The target was a DUF985 domain-containing protein, with this sequence: MNTKAKHYIEKLQLKLHPEGGWFREVYRADETISSDHLPKRYGSARCFSTSIYFLLEGVQFSSFHKLKSDEQWHFYDGSPVIIYSINETGILETIKLGNNLADGEMFQTVIKRNTWFAAEIADKNSFALIGCTVAPGFEFDDFELAKRNELLKLYPKFKHIISKLTKT

The starting design was an 85-residue minibinder: DDDDDDSGLSDAAWMRLFVKLVDELERAGLAKALEDAIRANPDGHDQFTRRLKAHVRELRRAGEPDAFPIFEAFVRAFIADLNAQ

This is the structural model for those sequences.
């Protein structure tokens, strides 16, 4: 266990995430938008925004999933994070989130709604601490976890990365 | 086939249940012991996730409030096993 990762988990009171890694919601807006004033894909009210800390260590990864909302990722510390997304035209894209701009790493990025994406850390001997913000605010009803076999049927040419970053 | 209905909870409902189960561990005083056991082992989080997977179907079927005793027993056994390593 990386000592700095242990420090962050303890001091930020991070909890086990159901799909891997550690997280804690640190902000949830107290005002809501009723479903009548949201896009129809939302079945109920949503708050304005939510934010979490998210931490991955070693071989932990964020499995392929998609959200009904855009999600902003912000790099805070550690290894670069590699985000893999499959866009609406079926093209695999990658983004490196990190602080080494000379290597093409970005401090922050936005993952557009309805995009299959996954993430892992570049250095498996390290960790990454990131912030994730969702607007409209996150509800688990907005989250769809990829099923490996179904995603493979849709995108067989990405078999390697889908097999690597899904859970059975 | 029909008695194997693990669709008692949707994936969203399962994730909401898991968050509540972790909150109940805090109230039961087990959250720190679990955290310490996971941190003491290089692959502790992966071990937790992998072994929990064997219980997910049972926990999803049980739902609230019956899922917590099952989860607590799993967590206590997991802590004991890791601390013995």
């Amino acid at each position: 266990m990386n000592t700095k990762a242990k420090h962050y988990i303890e001091k930020l009171q991070l909890k086990l995430h159901p799909e891997g890694g550690w997280f804690r919601e640190v902000y949830r807006a107290d005002e809501t938008i009723s479903s009548d004033h949201l896009p129809k894909r939302y079945g109920s009210a949503r708050c304005f925004s939510t934010s979490i800390y998210f931490l991955l260590e070693g071989v932990q990864f964020s499995s392929f999933h998609k959200l009904k909302s855009d999600e902003q990722w912000h790099f805070y510390d550690g290894s670069p994070v590699i985000i893999y997304s499959i866009n609406e035209t079926g093209i695999l894209e990658t983004i490196k989130l990190g602080n080494n701009l000379a290597d093409g790493e970005m401090f922050q990025t936005v993952i557009k709604r309805n995009t299959w994406f996954a993430a892992e850390i570049a250095d498996k001997n390290s960790f990454a601490l990131i912030g994730c913000t969702v607007a409209p605010g996150f509800e688990f009803d907005d989250f769809e976890l990829a099923k490996r076999n179904e995603l493979l049927k849709l995108y067989p040419k990405f078999k390697h990365i889908i097999s690597k970053l899904t859970k059975t | 086939d029909d008695d194997d209905d693990d669709s008692g909870l949707s994936d969203a409902a399962w994730m909401r249940l898991f968050v509540k189960l972790v909150d109940e561990l805090e109230r039961a005083g087990l959250a720190k012991a679990l955290e310490d056991a996971i941190r003491a082992n290089p692959d502790g989080h992966d071990q937790f996730t992998r072994r929990l997977k064997a219980h997910v179907r049972e926990l999803r079927r049980a739902g609230e409030p019956d899922a917590f005793p099952i989860f607590e027993a799993f967590v206590r056994a997991f802590i004991a096993d890791l601390n013995a390593q």

The site combined the target's N-terminal helix, a stretch from Lys15 to Trp22, and a patch around Phe140. Binder helix 1 lay across target Pro18 and Phe140, helix 2 met Trp22, and helix 3 approached Gly20 and Gly21. Every structure and binding effect here was computed, and however believable, none was measured. Each round mutated the best design so far, the baseline.

## Round 1: Helix 1

Met15→Leu/Arg16→Ile/Phe18→Ile made the modelled interaction much weaker. Binder Met15 had reached target Pro18, Glu19, Phe140 and Phe143, Arg16 had paired with target Asp141, and Phe18 had covered target Leu16 and Pro18. The mutant could not be placed reliably, so any loss of reach or charge pairing was only an inference.

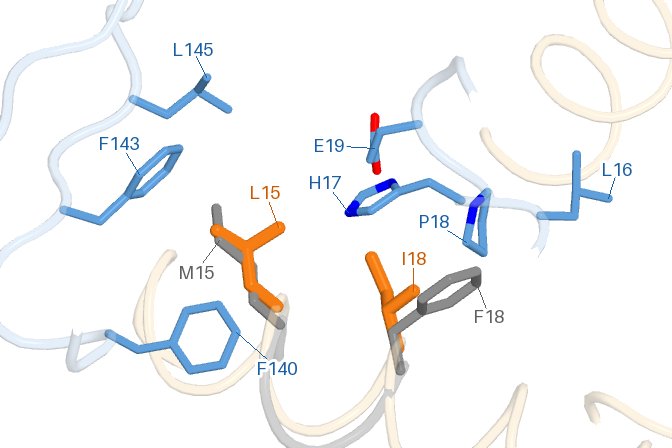
Met15→Leu and Phe18→Ile near target Leu16, Pro18 and Phe140, with old side chains gray, new ones orange and target residues blue. Throughout, dashed lines are the polar contacts of just the one model drawn; the text follows the consensus of the predictions, so the two can differ.

## Round 2: Across the helices

With Arg16→Glu/Ile38→Glu/Phe48→Thr, the modelled interaction again weakened sharply. No trustworthy pose emerged. Glu16 may have repelled target Asp141, while the other mutations put polar groups where hydrophobic side chains had covered target Leu16.

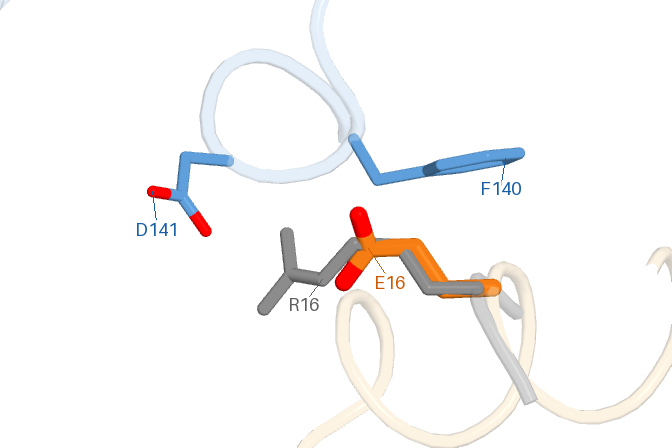
Arg16→Glu beside target Phe140 and Asp141.

## Round 3: Position 42

Pro42→Glu made the modelled interaction much stronger and became the baseline. In the loop after helix 2, proline had only grazed target Met1, whereas glutamate rested against target Val59. Binder Phe18 and His45 gained contacts with target His17, and Asp46 paired with target Lys167, although Lys53 lost a hydrogen bond to the target. Removing proline's backbone constraint may have let the binder settle differently.

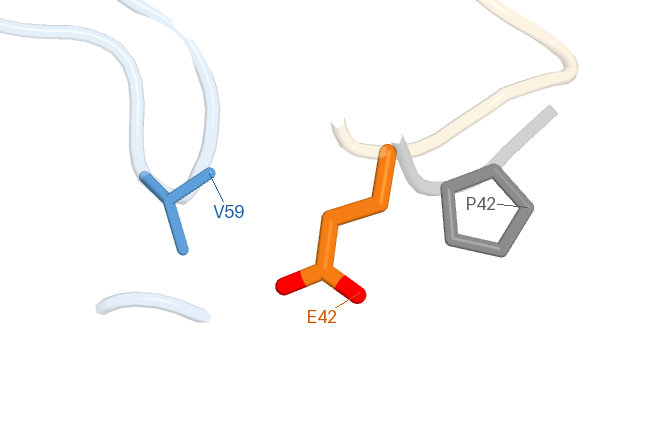
Pro42→Glu near target Val59, with the old binder overlaid on the new pose.

## Round 4: Helices 1 and 2

Asp23→Thr/Glu35→Ala/Arg39→Asp left the modelled interaction far weaker. Thr23 gave up the salt bridge to target Lys15, while Ala35 still touched target Trp22. Binder Arg39 had lain along target Ile9 and Trp22, bonding to the Asn2 backbone and Glu57. The shorter, oppositely charged aspartate lost these and paired with target Lys6, and the pose shifted.

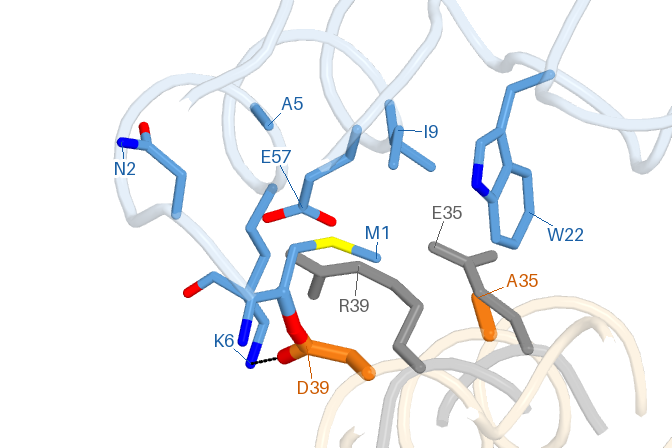
Arg39→Asp and Glu35→Ala near target Lys6, Trp22 and Glu57.

## Round 5: Positions 15, 26 and 40

A large drop in the modelled interaction followed Met15→Ile/Glu26→Tyr/Ala40→Leu. Ile15 kept methionine's partners, and Leu40 found none. Tyr26 lost the salt bridge to target Lys15, and binder Arg39 let go of target Asn2 and Glu57, so lost polar contacts offered one explanation.

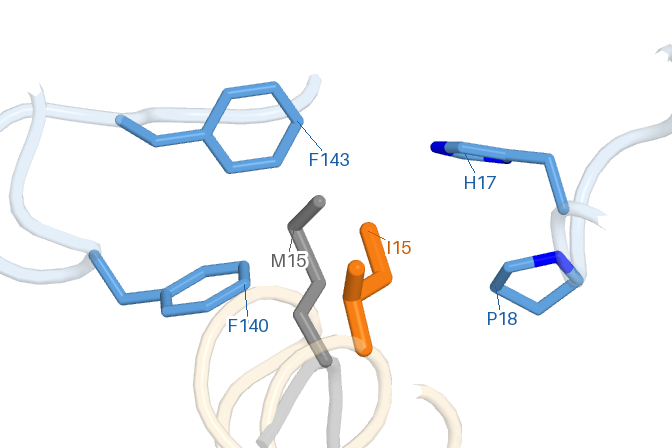
Met15→Ile among target Pro18, Phe140 and Phe143.

## Round 6: Positions 11, 12, 18 and 35

The modelled interaction weakened with Asp11→Tyr/Ala12→Ser/Phe18→Tyr/Glu35→Phe. Tyr11 traded a hydrogen bond to the target's Leu145 backbone for packing, and Ser12 lost target Asp141. Tyr18 bonded to the target's Leu16 backbone but left His17, while Phe35 added target Ile9 and Glu10. The new aromatic contacts apparently did not repay the losses.

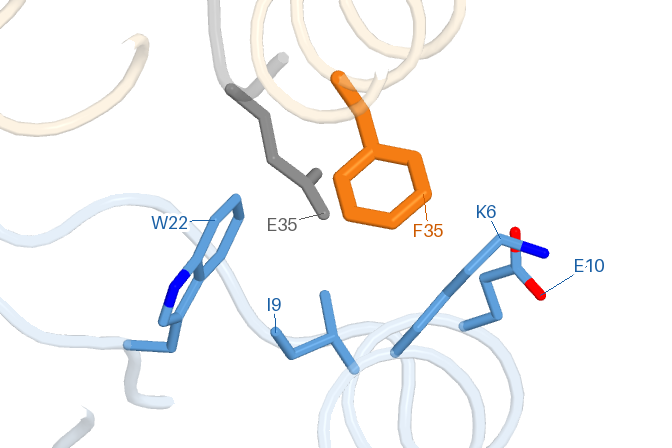
Glu35→Phe beside target Ile9, Glu10 and Trp22.

## Round 7: Positions 17, 35 and 49

Leu17→Phe/Glu35→Ala/Thr49→Arg strengthened the modelled interaction, and all were carried forward. Position 17 stayed off the interface, and Ala35 kept target Trp22. On helix 3, Thr49 had only brushed target Pro18; the longer arginine bonded to the backbone of target Thr168, despite lying near the positive Lys167. Binder Phe48 also regained target Leu16. No mutation could be credited separately.

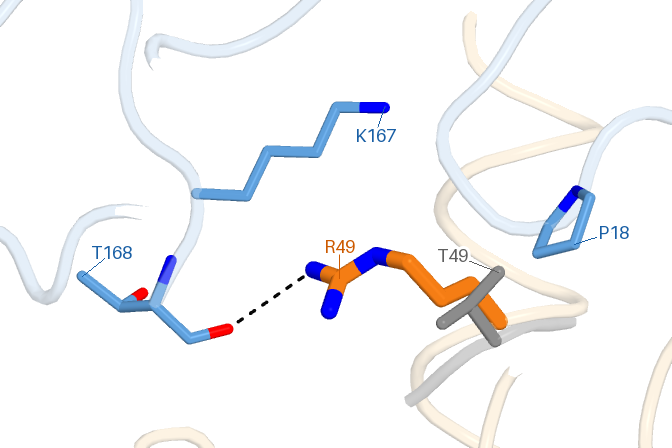
Thr49→Arg near target Pro18, Lys167 and Thr168.

## Round 8: Position 4

Asp4→Gly weakened the modelled interaction greatly. Neither residue in this N-terminal loop held a steady target contact. Elsewhere, binder His45 lost its bond to target Gly20 and Glu26 leaned on target Lys15, but the contacts did not explain so large an effect.

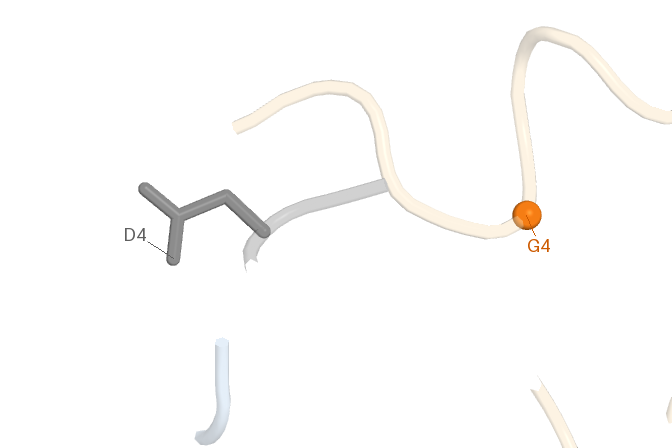
Asp4→Gly, with the old binder overlaid on the new pose and no target residue close enough to draw.

## Round 9: Positions 14, 18, 39 and 46

After Trp14→Tyr/Phe18→Leu/Arg39→Tyr/Asp46→Glu, the modelled interaction was much weaker. Tyr14 gained a hydrogen bond to target Glu19, and Glu46 made no lasting contact. Leu18 kept only target Pro18. Tyr39 preserved arginine's packing but lost its bonds to target Asn2 and Glu57, suggesting that bulk alone was insufficient there.

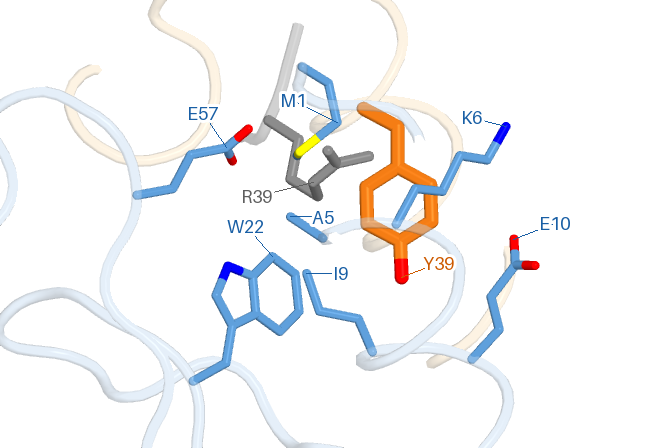
Arg39→Tyr near target Ile9, Trp22 and Glu57.

## Round 10: Position 43

Asp43→His left the modelled interaction essentially unchanged and was not kept. The loop aspartate had been clear of the target, and histidine only skimmed target Val59, consistent with a peripheral position.

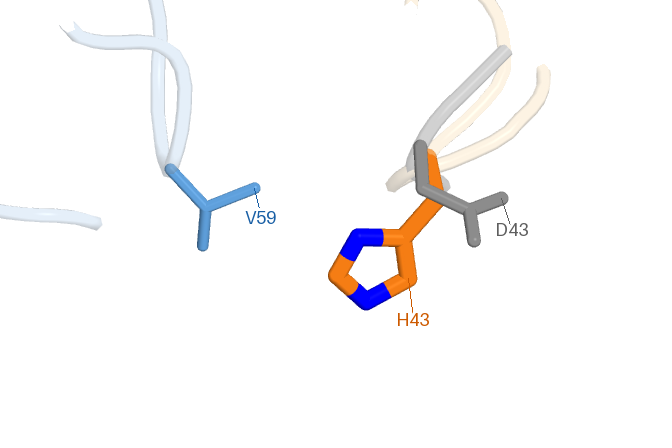
Asp43→His near target Val59.

## Round 11: Positions 15, 18, 39 and 48

Met15→Ser/Phe18→Trp/Arg39→Ile/Phe48→Val brought a far weaker modelled interaction. Trp18 kept phenylalanine's partners and added a hydrogen bond to the target's Leu16 backbone. The other side chains shrank, probably costing coverage: Ser15 lost target Phe143, Val48 lost target Leu16, and Ile39 touched only target Met1 and Trp22.

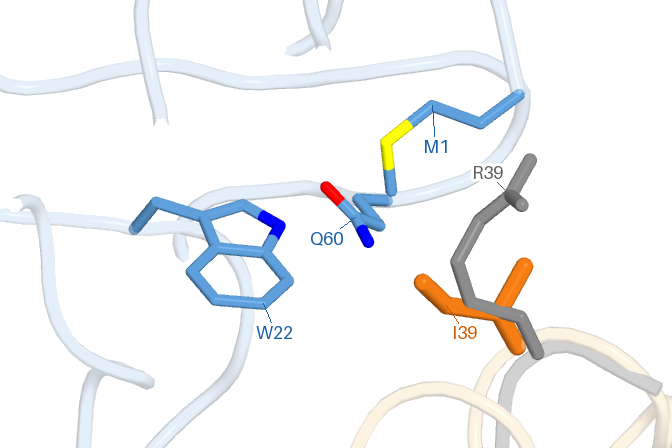
Arg39→Ile near target Met1 and Trp22, with the old binder overlaid on the new pose.

## Round 12: Position 26

The modelled interaction became weaker with Glu26→Asp. The shorter acid on helix 1 still paired with target Lys15. Binder His45 exchanged its bond to target Gly20 for contact with Leu16, but the cause of the decline remained unclear.

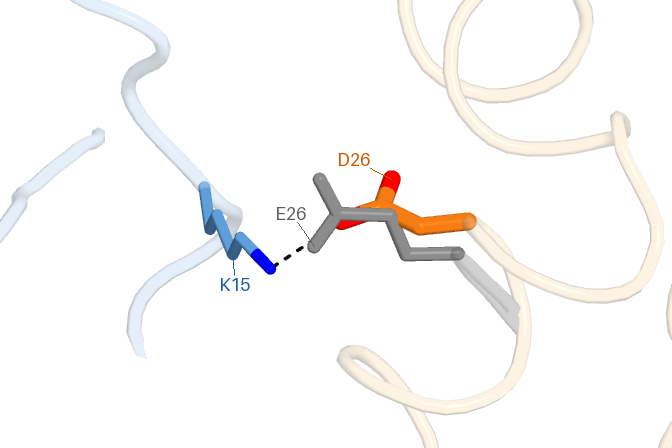
Glu26→Asp beside target Lys15.

## Round 13: Positions 11, 18 and 22

Asp11→Asn/Phe18→Leu/Val22→Ile weakened the modelled interaction considerably. Neutral Asn11 lost the salt bridge to target Lys147 and moved its hydrogen bond from the Leu145 backbone to that of Phe143. Leu18 again lost target Leu16 and His17, and Ile22's new contact with Leu16 evidently did not compensate.

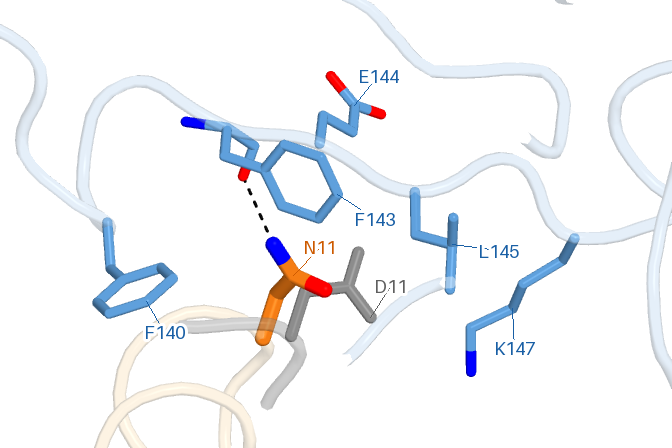
Asp11→Asn near target Phe143, Leu145 and Lys147.

## Round 14: Positions 11, 40 and 46

Asp11→Glu/Ala40→Val/Asp46→Ala also gave a weaker modelled interaction. Neither Val40 nor Ala46 engaged the target. Glu11 kept the charge, yet merely rested on target Leu145, losing both the backbone bond and the Lys147 salt bridge. Side-chain length seemed to matter here.

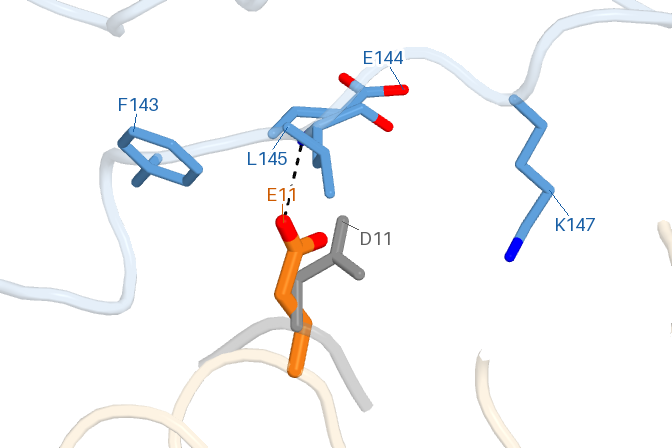
Asp11→Glu near target Leu145 and Lys147.

## Round 15: Helices 2 and 3

With Ala35→Gly/Arg39→Tyr/Asp46→Thr/Arg49→Glu, the modelled interaction lost strength. Gly35 nearly let go of target Trp22, and Thr46 touched nothing steadily. Tyr39 bonded to the target's Gly21 backbone instead of Asn2 and Glu57. Glu49 paired with target Lys167, but lost the Thr168 bond and approached the negative Glu19, so reversing the charge swapped one possible repulsion for another.

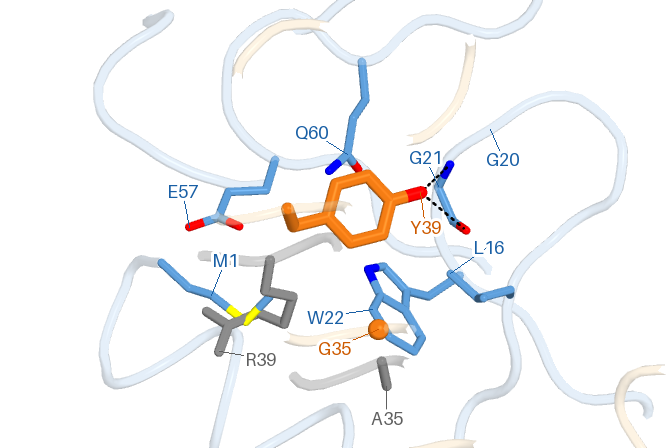
Arg39→Tyr and Ala35→Gly near target Leu16, Gly21 and Trp22.

## Round 16: Positions 16, 39, 48 and 49

The modelled interaction fell steeply with Arg16→Lys/Arg39→Gln/Phe48→Arg/Arg49→Lys. Its pose was too uncertain to read. The arginines had bonded to target Asp141, Glu57 and Thr168, and their replacements offered fewer hydrogen-bond donors. Arg48 also put a charge where phenylalanine had met target Leu16; any of these could have contributed.

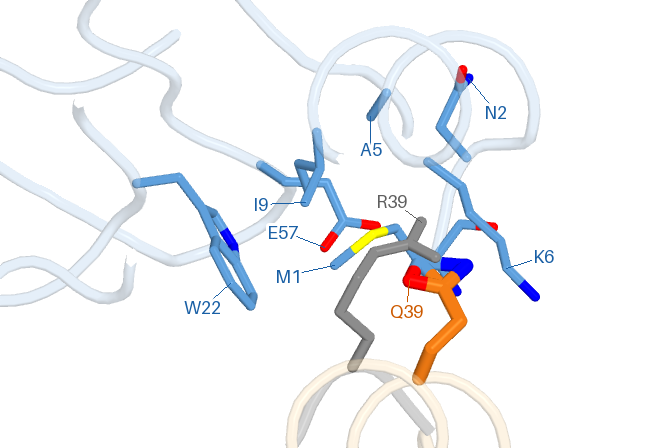
Arg39→Gln near target Asn2, Trp22 and Glu57.

## Round 17: Positions 3, 11, 18 and 48

Asp3→Glu/Asp11→Glu/Phe18→Leu/Phe48→Tyr made the modelled interaction markedly weaker. Glu3 lost a glancing contact with target Thr168. Glu11 kept the bond to target Leu145, but lost Lys147 and neared the like-charged Glu144. Binder Leu18, Tyr48 and the unchanged Leu34 all left target Leu16, plausibly loosening that hydrophobic cluster.

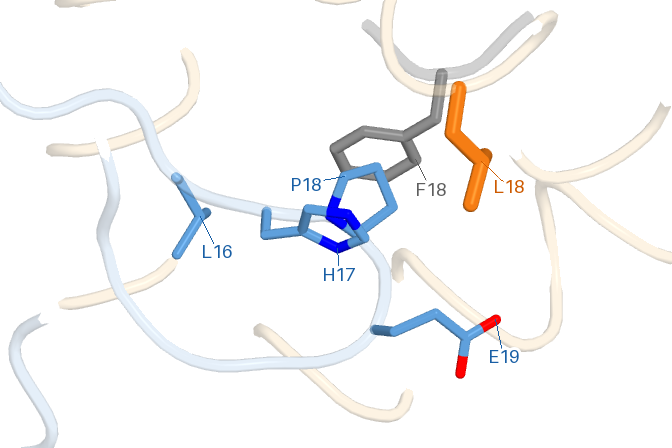
Phe18→Leu beside target Leu16, His17, Pro18 and Glu19.

## Round 18: The loops and helix 1

Asp5→Ala/Glu26→Asp/Asp43→His/Asp66→Leu produced a stronger modelled interaction and became the baseline. Ala5 grazed target Thr168, Asp26 kept target Lys15, His43 skimmed target Val59, and Leu66 stayed away. Binder Phe48 lost target Leu16, but like-charge encounters eased between binder Asp36 and target Glu10, and between binder Arg49 and target Lys167. Alone, Glu26→Asp had hurt and Asp43→His had been neutral, so the gain presumably came from the other mutations or the combination.

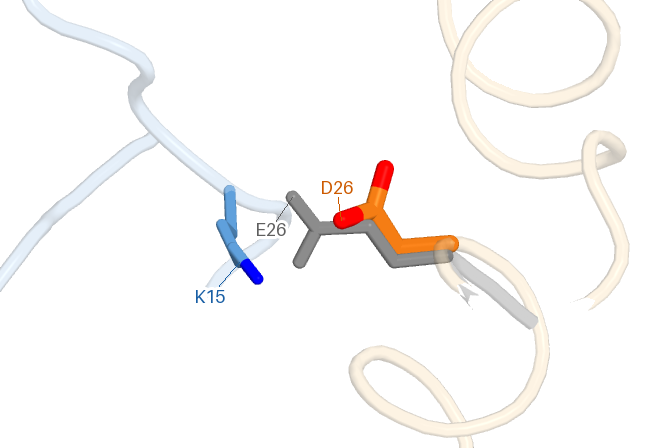
Glu26→Asp next to target Lys15.

The round 18 design was the best overall, combining the mutations of rounds 3, 7 and 18. Its modelled interaction was far stronger than the starting design's, with a confidently predicted interface.

Its sequence was: DDDDADSGLSDAAWMRFFVKLVDELDRAGLAKALADAIRANEHGHDQFRRRLKAHVRELRRAGEPLAFPIFEAFVRAFIADLNAQ

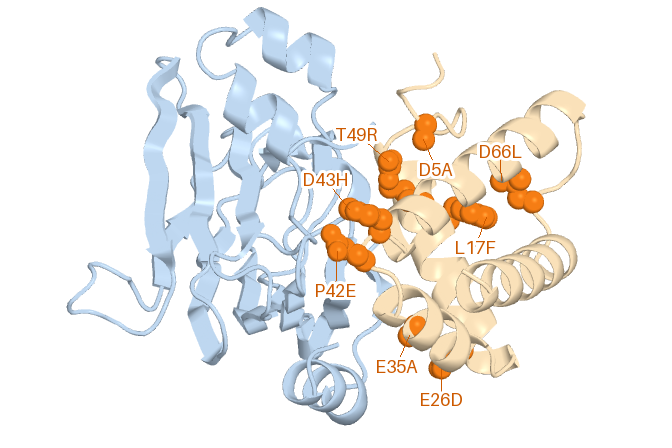
The final complex, with the target pale blue, the binder pale orange and side chains that differ from the start as orange spheres.

So what did this target want? The predictions favored a hydrophobic face on binder helix 1: flexible Met15 against target Pro18, Phe140 and Phe143, and aromatic Phe18 over target Leu16 to Pro18. Around it they favored matched charges, with Arg16 for target Asp141, acids at 23 and 26 for target Lys15, and a short Asp11 near target Leu145 and Lys147.

On helix 2, they favored Leu34 and Ile38 against target Leu16, and Arg39, long enough to cross target Trp22 and charged to meet Glu57; alanine sufficed at 35. Glutamate in place of Pro42 was the only gain traced to a single mutation. On helix 3, His45 and Arg49 supplied hydrogen bonds to the target's backbone.

The predictions argued against glycine at binder position 4 and against replacing Asp11, Met15, Arg16, Phe18, Arg39 or Phe48, even with similar residues. Those six were only ever changed alongside others, so their individual importance remained an inference.